The target is a Lar family restriction alleviation protein, or possibly one domain of it: MKLPVCPDCGLPPEFHWKNYTFGSCSGSLKCPNEHYRVQHSYWAGGKNKARHALEQKWAEAVNKIEVKNG

The starting binder is an antibody Fv: VH: EVQLQQSGPGLVKPSQTLSLTCAISGDSITSSDSDWNWIRQSPSRGLEWLGRTFYRSSWRNDYAVSVKSRITINPDTSKNQFSLQLNSVTPEDTAVYYCARAKGKDENDPDSEASDVWGQGTMVTVSS VL: QAVVTQPASVSGSPGQSITISCTGTSSDIGRGNYVSWYQQHPGKAPKLIIYEVSKRPSGISYRFSGSKSGNTASLTISGLQAEDEANYYCSSYADGPSFGGGTKVTVL

Here is the predicted structure of the unmutated complex.
Amino acid sequence: MKLPVCPDCGLPPEFHWKNYTFGSCSGSLKCPNEHYRVQHSYWAGGKNKARHALEQKWAEAVNKIEVKNG
Amino acid sequence: EVQLQQSGPGLVKPSQTLSLTCAISGDSITSSDSDWNWIRQSPSRGLEWLGRTFYRSSWRNDYAVSVKSRITINPDTSKNQFSLQLNSVTPEDTAVYYCARAKGKDENDPDSEASDVWGQGTMVTVSS
Amino acid sequence: QAVVTQPASVSGSPGQSITISCTGTSSDIGRGNYVSWYQQHPGKAPKLIIYEVSKRPSGISYRFSGSKSGNTASLTISGLQAEDEANYYCSSYADGPSFGGGTKVTVL
């Protein structure tokens, strides 16, 4: 999925993944300058599903910003 | 140094509610890097993860399917502690109960690692 | 819910290597790299010794190593020492964590 760039700095967003003991996991998608960030919690083994959820959340967040600023 | 100190009664009667508290020092319960867990251990069932509470922009809870209808885990930010309530207990709930902090490994940082800190354990007996 | 199986006991002499198996299914052990191992001495809380199949937290001896093949994860303790006598639990993940029944390691 092609992701929109950060509307503030024009940089593509980057995934960040954290894995906790007991199988708890967290993913985020944010621009390198941290202007905008989305987050998704999931259980171990669910990373592909979480990646898709983060991509959708990022696209929705950027669209809302661009509509407001448009 | 992060430390977890447990408290609560060691004897509970059948059908009552088991209540335990875990006090945190050296970390904040609202830390975005931490999850706050309850685990129990019995000879018949071994180790069982019961659930967690954690703060990521809002408070969230996850509970094990086996206890989901009976369990509540509550954070208390003013006291920097979290609690376990398990309703309608039976002798099968007899176990040592542990609280634990789980800290996450950042996959984008090669020097980071996952870690855990456990409370001392509380033996809870469910008996008349 | 996922059920993982461990042997009840394993023994070895000082200096030997032993291996503890943790067998699950393609839905848990076989579905990724999220296997953990815990060591528990009598009267103490479990301690994380391996996460993500083969990674060691700081302070854990290189004598502990983890691997996985298919639906079976393995913990190997090389250079067995008296202090390694403990119970060892594996964990897998499906809809939350699931622990094996534990393996008692005896050092002869």
């Amino acid at each position: 999925m092609k992701l929109p760039v950060c509307p503030d700095c024009g940089l593509p967003p980057e995934f960040h993944w954290k894995n906790y003991t007991f199988g708890s996991c967290s993913g985020s998608l944010k621009c390198p300058n941290e202007h905008y960030r989305v987050q998704h919690s999931y259980w171990a083994g669910g990373k592909n599903k979480a990646r898709h959820a983060l991509e959708q959340k990022w696209a929705e967040a950027v669209n809302k910003i661009e509509v407001k600023n448009g | 140094e992060v430390q977890l100190q447990q408290s609560g009664p060691g004897l509970v009667k059948p059908s009552q509610t088991l209540s335990l508290t875990c006090a945190i020092s050296g970390d904040s319960i609202t830390s975005s890097d931490s999850d706050w867990n309850w685990i129990r251990q019995s000879p018949s069932r071994g180790l069982e993860w019961l659930g967690r509470t954690f703060y990521r922009s809002s408070w969230r809870n996850d509970y094990a399917v086996s206890v989901k209808s009976r369990i509540t885990i509550n954070p208390d930010t003013s006291k920097n502690q979290f609690s376990l309530q398990l309703n309608s207990v039976t002798p099968e709930d007899t176990a040592v109960y542990y609280c634990a902090r789980a800290k996450g490994k950042d996959e984008n940082d090669p020097d980071s690692e996952a870690s855990d800190v456990w409370g001392q354990g509380t033996m809870v007996t469910v008996s008349s | 819910q996922a059920v993982v199986t461990q042997p009840a006991s394993v023994s070895g002499s000082p200096g030997q290597s032993i291996t503890i198996s943790c067998t699950g299914t393609s839905s848990d052990i076989g579905r990724g790299n999220y296997v953990s191992w815990y060591q528990q001495h009598p009267g103490k809380a479990p301690k994380l010794i391996i996460y993500e199949v083969s990674k060691r937290p700081s302070g854990i001896s290189y004598r502990f190593s983890g691997s996985k093949s298919g639906n079976t994860a393995s913990l190997t303790i090389s250079g067995l020492q008296a202090e390694d006598e403990a119970n060892y639990y594996c964990s897998s993940y499906a809809d939350g964590p699931s622990f094996g029944g534990g393996t008692k390691v005896t050092v002869l």

Heavy-chain residues carry the prefix H:, light-chain residues L:, and target residues no prefix. Numbering runs sequentially along each chain. All structures and binding changes here are a computer model's predictions, with nothing measured.

The site centres on the target's His16 to Ser26, two strands joined by a loop at Phe22 and Gly23, and extends to Trp43, Ala44 and Lys47. At the start, Phe22 nestles among residues of both antibody chains. CDR-H3 runs alongside Trp17 to Asn19, CDR-H1 and CDR-H2 meet Tyr20 and Ser24, and the light chain reaches Ala44.

The first variant swaps H:Asp106 to Gly and L:Tyr93 to Trp. The predicted call is a large drop in binding. H:Asp106 in CDR-H3 lies against Lys18, and L:Tyr93 in CDR-L3 against Phe22, Gly23 and Ala44. The model cannot place the variant reliably, so its contacts are unknown. Glycine may loosen the loop, or the larger ring may crowd Phe22. The starting design stays.

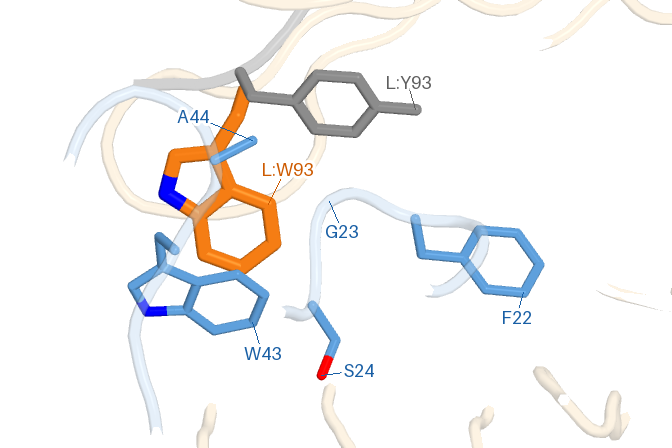
L:Tyr93 to Trp, laid onto the earlier pose near Phe22, Gly23, Trp43 and Ala44, with the old side chain gray, the new one orange and target residues blue. Only one of the repeated predictions is pictured each time, with dashes for its possible hydrogen bonds; a bond that most other predictions lack is treated as absent in the text.

Predicted affinity following H:Ser31 to Asn and H:Lys105 to Tyr turns out higher. H:31 in CDR-H1 has no steady contact either way. In CDR-H3, H:Lys105 holds Asn19 through a backbone-to-backbone hydrogen bond, and tyrosine keeps it while adding close contact with Asn19 and Tyr20. A flat ring covering this surface plausibly explains the gain, even as H:Asp106 leaves Lys18 and H:Asn108 eases off His16. Both swaps carry forward in the best design so far.

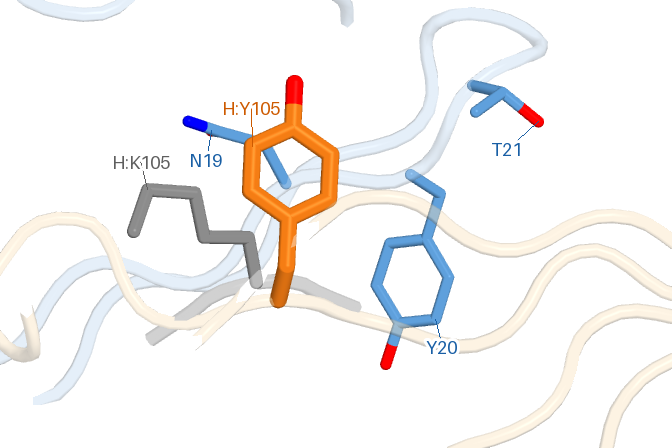
H:Lys105 to Tyr beside Asn19, Tyr20 and Thr21.

Put simply, swapping H:Ala102 to His, H:Tyr105 to Leu, L:Tyr93 to Met and L:Gly96 to Trp is predicted to make this binder stick far less tightly. The swaps remove the ring on Asn19 and Tyr20, along with the hydrogen bond L:Tyr93 now makes to the Thr21 backbone. They also add bulk where H:Ala102 meets Phe22 and L:Gly96 grazes Trp43. No dependable pose emerges to separate these effects, and the variant is dropped.

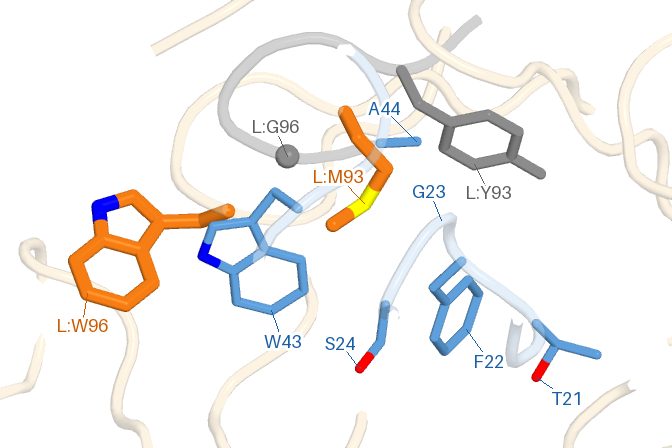
L:Tyr93 to Met and L:Gly96 to Trp around Thr21 to Ser24, Trp43 and Ala44.

Swapping H:Tyr105 to Asp and L:Gly96 to Asn renders the binder less potent in the model. Its placement is again uncertain. A short, charged aspartate is unlikely to cover Asn19 and Tyr20 as tyrosine does, and losing the glycine near Trp43 may restrict how CDR-L3 turns. Neither swap is kept.

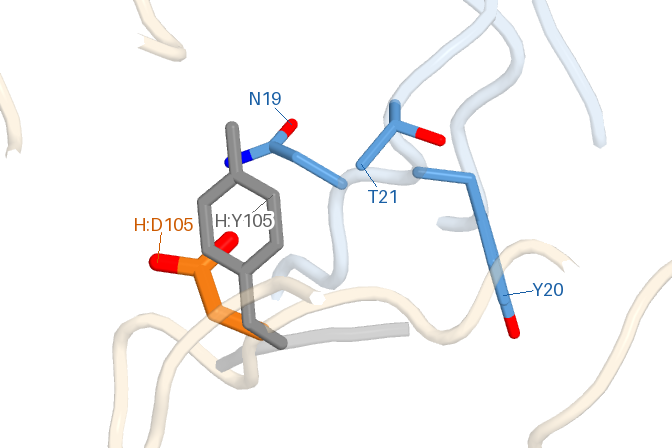
H:Tyr105 to Asp beside Asn19, Tyr20 and Thr21.

Next come H:Asp33 to Asn, H:Gly104 to Leu, L:Tyr34 to Trp and L:Tyr93 to Lys. The prediction is reduced binding. Neutralizing H:Asp33 removes its salt bridge with Lys18, leaving only a glancing touch on Tyr20. H:Leu104 presses on Lys18, Asn19 and Tyr20, which glycine only skims, and L:Trp34 in CDR-L1 trades Gly45 for Asn19 while keeping Ala44. L:Lys93 gives up the ring's surface contact for hydrogen bonds to the backbone of Tyr20, Gly23 and Ala44, and H:Ala100 loses Phe22. The new contacts apparently fail to repay these losses, so the best design so far stands.

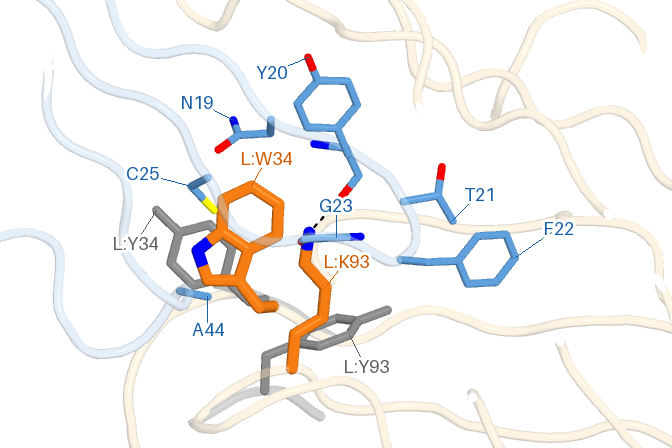
L:Tyr93 to Lys and L:Tyr34 to Trp around Asn19 to Gly23 and Ala44.

Computed affinity following H:Ser34 to Trp, H:Ala114 to Gln, H:Ser115 to Tyr and L:Tyr93 to Met is much lower. The original heavy-chain residues are small and only brush the target, H:Ser34 at Tyr20 and the CDR-H3 pair at Thr21. Light contact need not mean spare room, and enlarging them may crowd the site while L:93 loses its ring. With no trustworthy pose, that remains a guess, and the swaps are discarded.

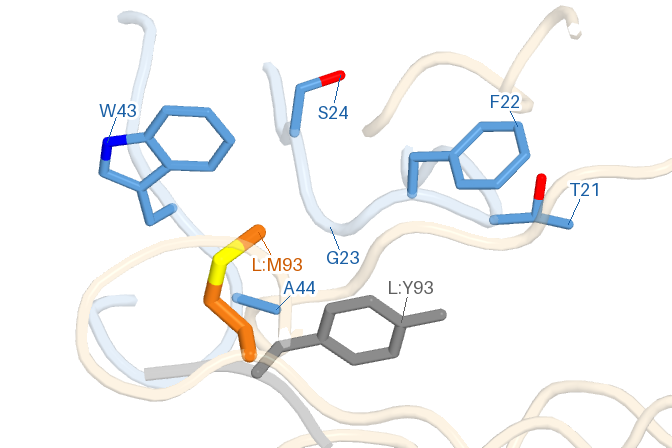
L:Tyr93 to Met, laid onto the earlier pose near Thr21 to Ser24, Trp43 and Ala44.

Swapping L:Tyr34 to His and L:Tyr93 to Phe leaves this binder predicted to stick about as tightly as before. L:His34 keeps Ala44 and exchanges Gly45 for Asn19. L:Phe93 still rests on Phe22, Gly23 and Ala44 but loses Thr21, including the hydrogen bond. That bond therefore looks dispensable, unless the histidine compensates for it. The best design so far keeps both tyrosines.

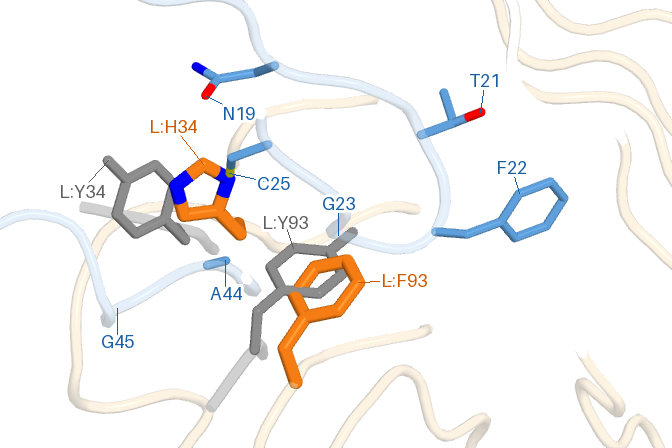
L:Tyr93 to Phe and L:Tyr34 to His near Asn19, Thr21 to Gly23, Ala44 and Gly45.

The pair H:Tyr105 to Met and L:Glu52 to Ser renders the binder far less potent by prediction. Both original residues engage Asn19, the tyrosine through its backbone and close contact, and the CDR-L2 glutamate through a hydrogen bond. A flexible methionine and a shorter serine could weaken that hold from both sides, though the model settles on no clear arrangement. The pair is set aside.

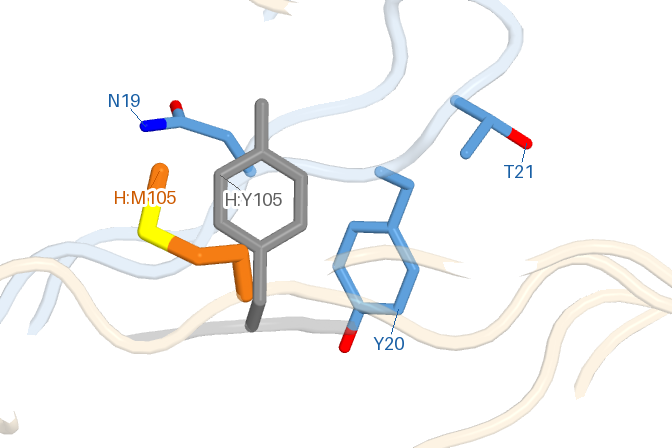
H:Tyr105 to Met beside Asn19, Tyr20 and Thr21.

Now take H:Ser32 to Tyr and L:Pro97 to Trp. The predicted call is sharply reduced binding. H:Ser32 sits lightly against Tyr20, while L:Pro97 lines the pocket for Phe22. Tryptophan could take up space that Phe22 needs, and it removes proline's constraint on CDR-L3. There is no reliable pose to confirm this, and neither swap is retained.

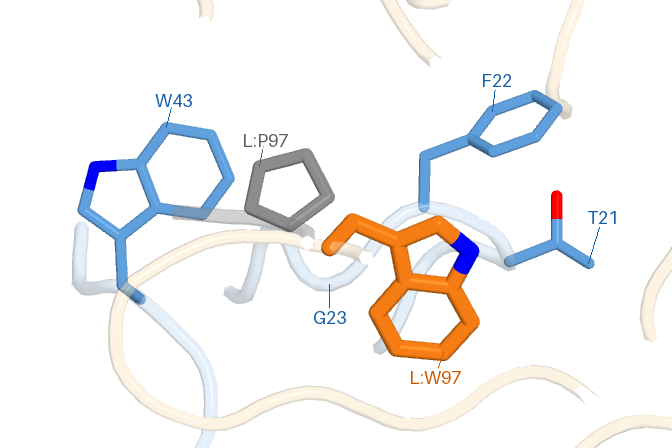
L:Pro97 to Trp near Thr21, Phe22, Gly23 and Trp43.

Modelled affinity following H:Tyr105 to Arg and L:Tyr93 to Trp comes out lower. Arginine preserves the backbone bond to Asn19 but loses the snug fit against Asn19 and Tyr20, supporting the idea that the ring matters. L:Trp93 leaves Thr21 and Phe22 to lie along Gly23 and Trp43 to Gly45, with a hydrogen bond to the Ala44 backbone. Elsewhere, H:Asn108 gains a hydrogen bond to His16 and H:Asp62 loses Trp43. The best design so far is unchanged.

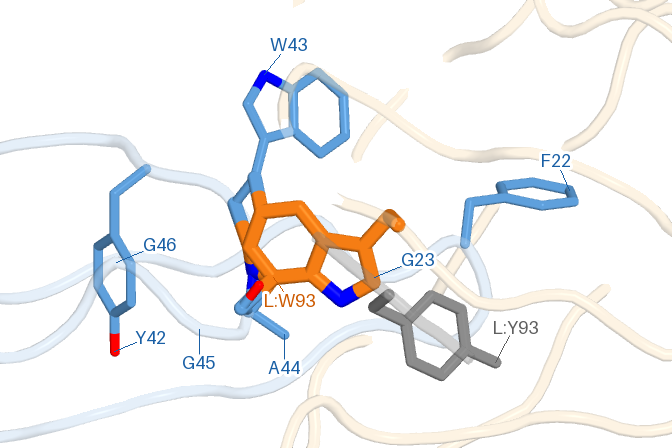
L:Tyr93 to Trp near Phe22, Gly23 and Tyr42 to Gly46.

In short, H:Asp33 to Gly, H:Asp35 to Thr, H:Asn108 to Ile and L:Ala94 to Val are together expected to make this binder stick much less tightly. The CDR-H1 aspartates supply the salt bridge to Lys18 and, from H:Asp35, a hydrogen bond to Ser24 and contact with Tyr20. H:Asn108 merely skirts Phe15 to Trp17, as L:Ala94 does Trp43 and Ala44. Losing the acidic pair is a plausible cause, but the variant's position is unresolved. It goes no further.

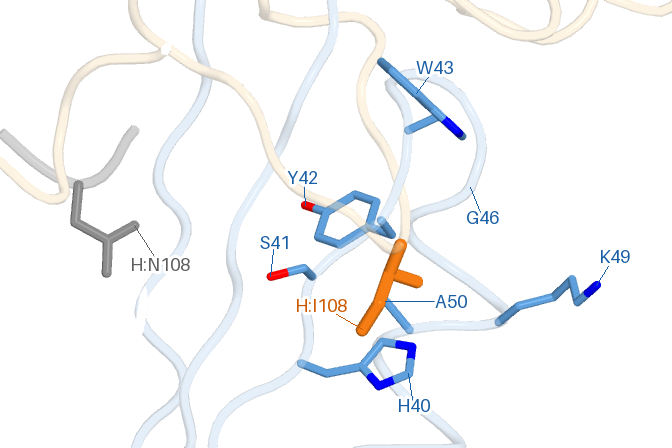
H:Asn108 to Ile, laid onto the earlier pose, with His40 to Trp43, Gly46, Lys49 and Ala50.

Swapping H:Arg52 to Leu and H:Gly104 to Arg renders the binder much less potent in the calculation. H:Arg52 in CDR-H2 hydrogen-bonds to Ser24 and leans on Trp43, and leucine's side chain cannot form such a bond. Arginine at H:104 would bring bulk and positive charge close to Lys18. Either could hurt, but the model offers no convincing pose, and both are rejected.

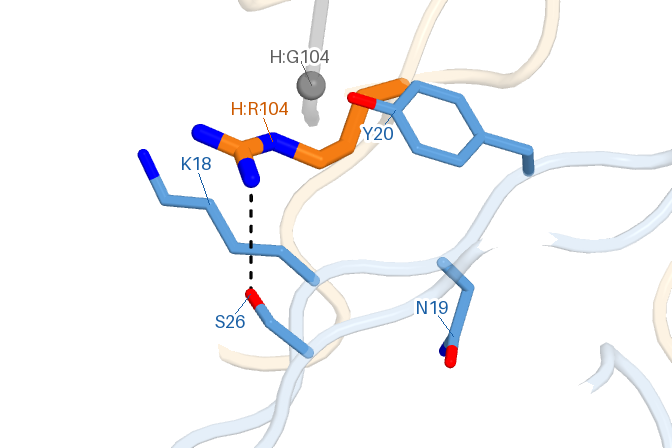
H:Gly104 to Arg near Lys18, Asn19, Tyr20 and Ser26.

The next variant combines H:Ala102 to Ser, H:Asp106 to Gln, L:Tyr34 to Phe and L:Asp95 to Ser. The prediction is enhanced binding. H:Ser102 keeps alanine's contact with Phe22, reaches Tyr20, and hydrogen-bonds to both the backbone and side chain of Thr21. A small hydroxyl may suit this spot by finding polar partners with little added bulk. L:Phe34 keeps Ala44 and shifts from Gly45 to Gly23. H:Gln106 brushes His16 to Lys18, where aspartate brushes only Trp17, and L:Ser95 loses a faint touch on Trp43. The Thr21 bonds are the most visible gain, though no swap is isolated. All four enter the best design so far.

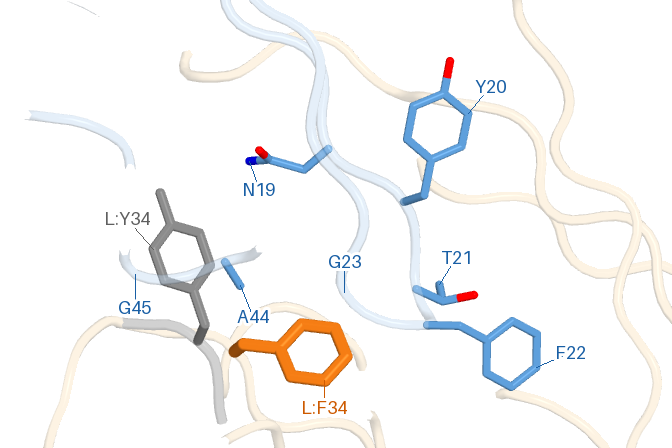
L:Tyr34 to Phe near Asn19 to Gly23, Ala44 and Gly45.

Predicted affinity following H:Asp116 to Val and L:Tyr93 to Asp turns out higher. At the base of CDR-H3, valine gives up aspartate's hydrogen bond to Thr21 but lies against both Thr21 and Phe22, plausibly making a more hydrophobic pocket wall. L:Asp93 only grazes Phe22, Gly23 and Ala44, whereas the tyrosine by now rests on Gly23, Trp43 and Ala44. L:Ser95 gains a backbone-to-backbone bond with Ala44, H:Arg52 moves its hydrogen bond from Ser24 to the Phe22 backbone, and L:Leu48 loses Thr21. The smaller residue may let the loops resettle, but its own contacts do not explain the gain. Both swaps carry forward.

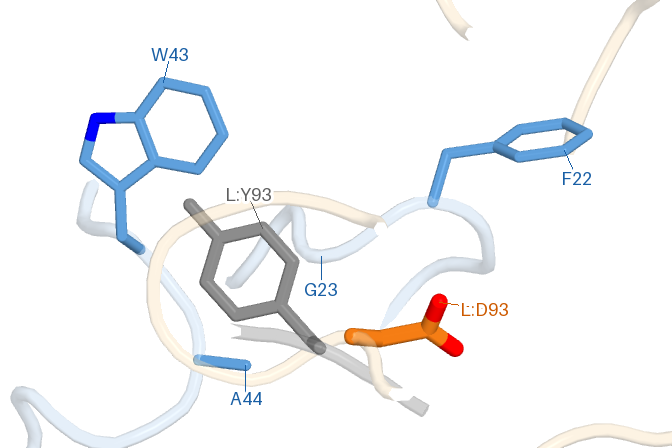
L:Tyr93 to Asp near Phe22, Gly23, Trp43 and Ala44.

Put simply, swapping H:Phe54 to Tyr and H:Ala114 to Glu makes this binder stick far less tightly in the model. H:Phe54 in CDR-H2 rests on Ser41, a contact the tyrosine does not hold. H:Glu114 presses on Thr21, which alanine only skims, while H:Tyr105 loses Tyr20 and H:Val116 loses Phe22. Small shifts may thus spoil the fit at several places, and neither swap is kept.

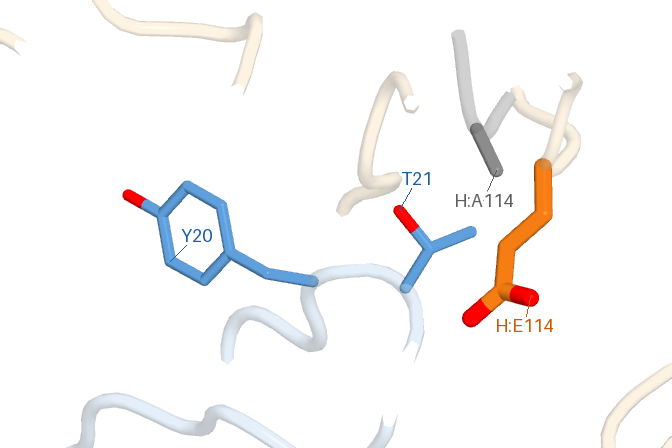
H:Ala114 to Glu beside Tyr20 and Thr21.

The best design overall carries H:Asn31, H:Ser102, H:Tyr105, H:Gln106, H:Val116, L:Phe34, L:Asp93 and L:Ser95. It has a confidently modelled interface and is predicted to bind far better than the start: VH: EVQLQQSGPGLVKPSQTLSLTCAISGDSITNSDSDWNWIRQSPSRGLEWLGRTFYRSSWRNDYAVSVKSRITINPDTSKNQFSLQLNSVTPEDTAVYYCARSKGYQENDPDSEASVVWGQGTMVTVSS VL: QAVVTQPASVSGSPGQSITISCTGTSSDIGRGNFVSWYQQHPGKAPKLIIYEVSKRPSGISYRFSGSKSGNTASLTISGLQAEDEANYYCSSDASGPSFGGGTKVTVL

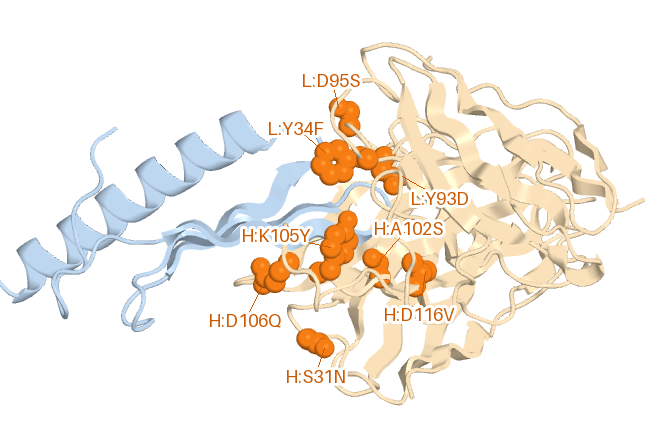
The final complex, with the target pale blue, the binder pale orange and side chains that differ from the start as orange spheres.

The predictions favor a close, largely hydrophobic pocket for Phe22, lined by H:Asn37, H:Ile39, H:Trp49, H:Ala100, H:Val116, H:Trp118, L:Pro97 and L:Phe99. Beside it, they favor a small hydroxyl at H:102 for Thr21 and a tyrosine at H:105 over Asn19 and Tyr20. Polar anchors surround this core: H:Asp33 with Lys18, H:Asp35 with Ser24, H:Arg52 with the Phe22 backbone, H:Arg56 with Tyr20, H:Glu107 with Trp17 and Lys47, and L:Glu52 with Asn19. Phenylalanines at H:54 and L:34 cover Ser41 and Ala44. L:93 need not be aromatic, since aspartate serves alongside H:Val116.

The predictions disfavor variants that strip polar anchors, replace H:Tyr105 with a non-aromatic residue, or enlarge H:Gly104, H:Ala114, L:Gly96 or L:Pro97. Every swap was tried in company, so these preferences are inferences from combinations.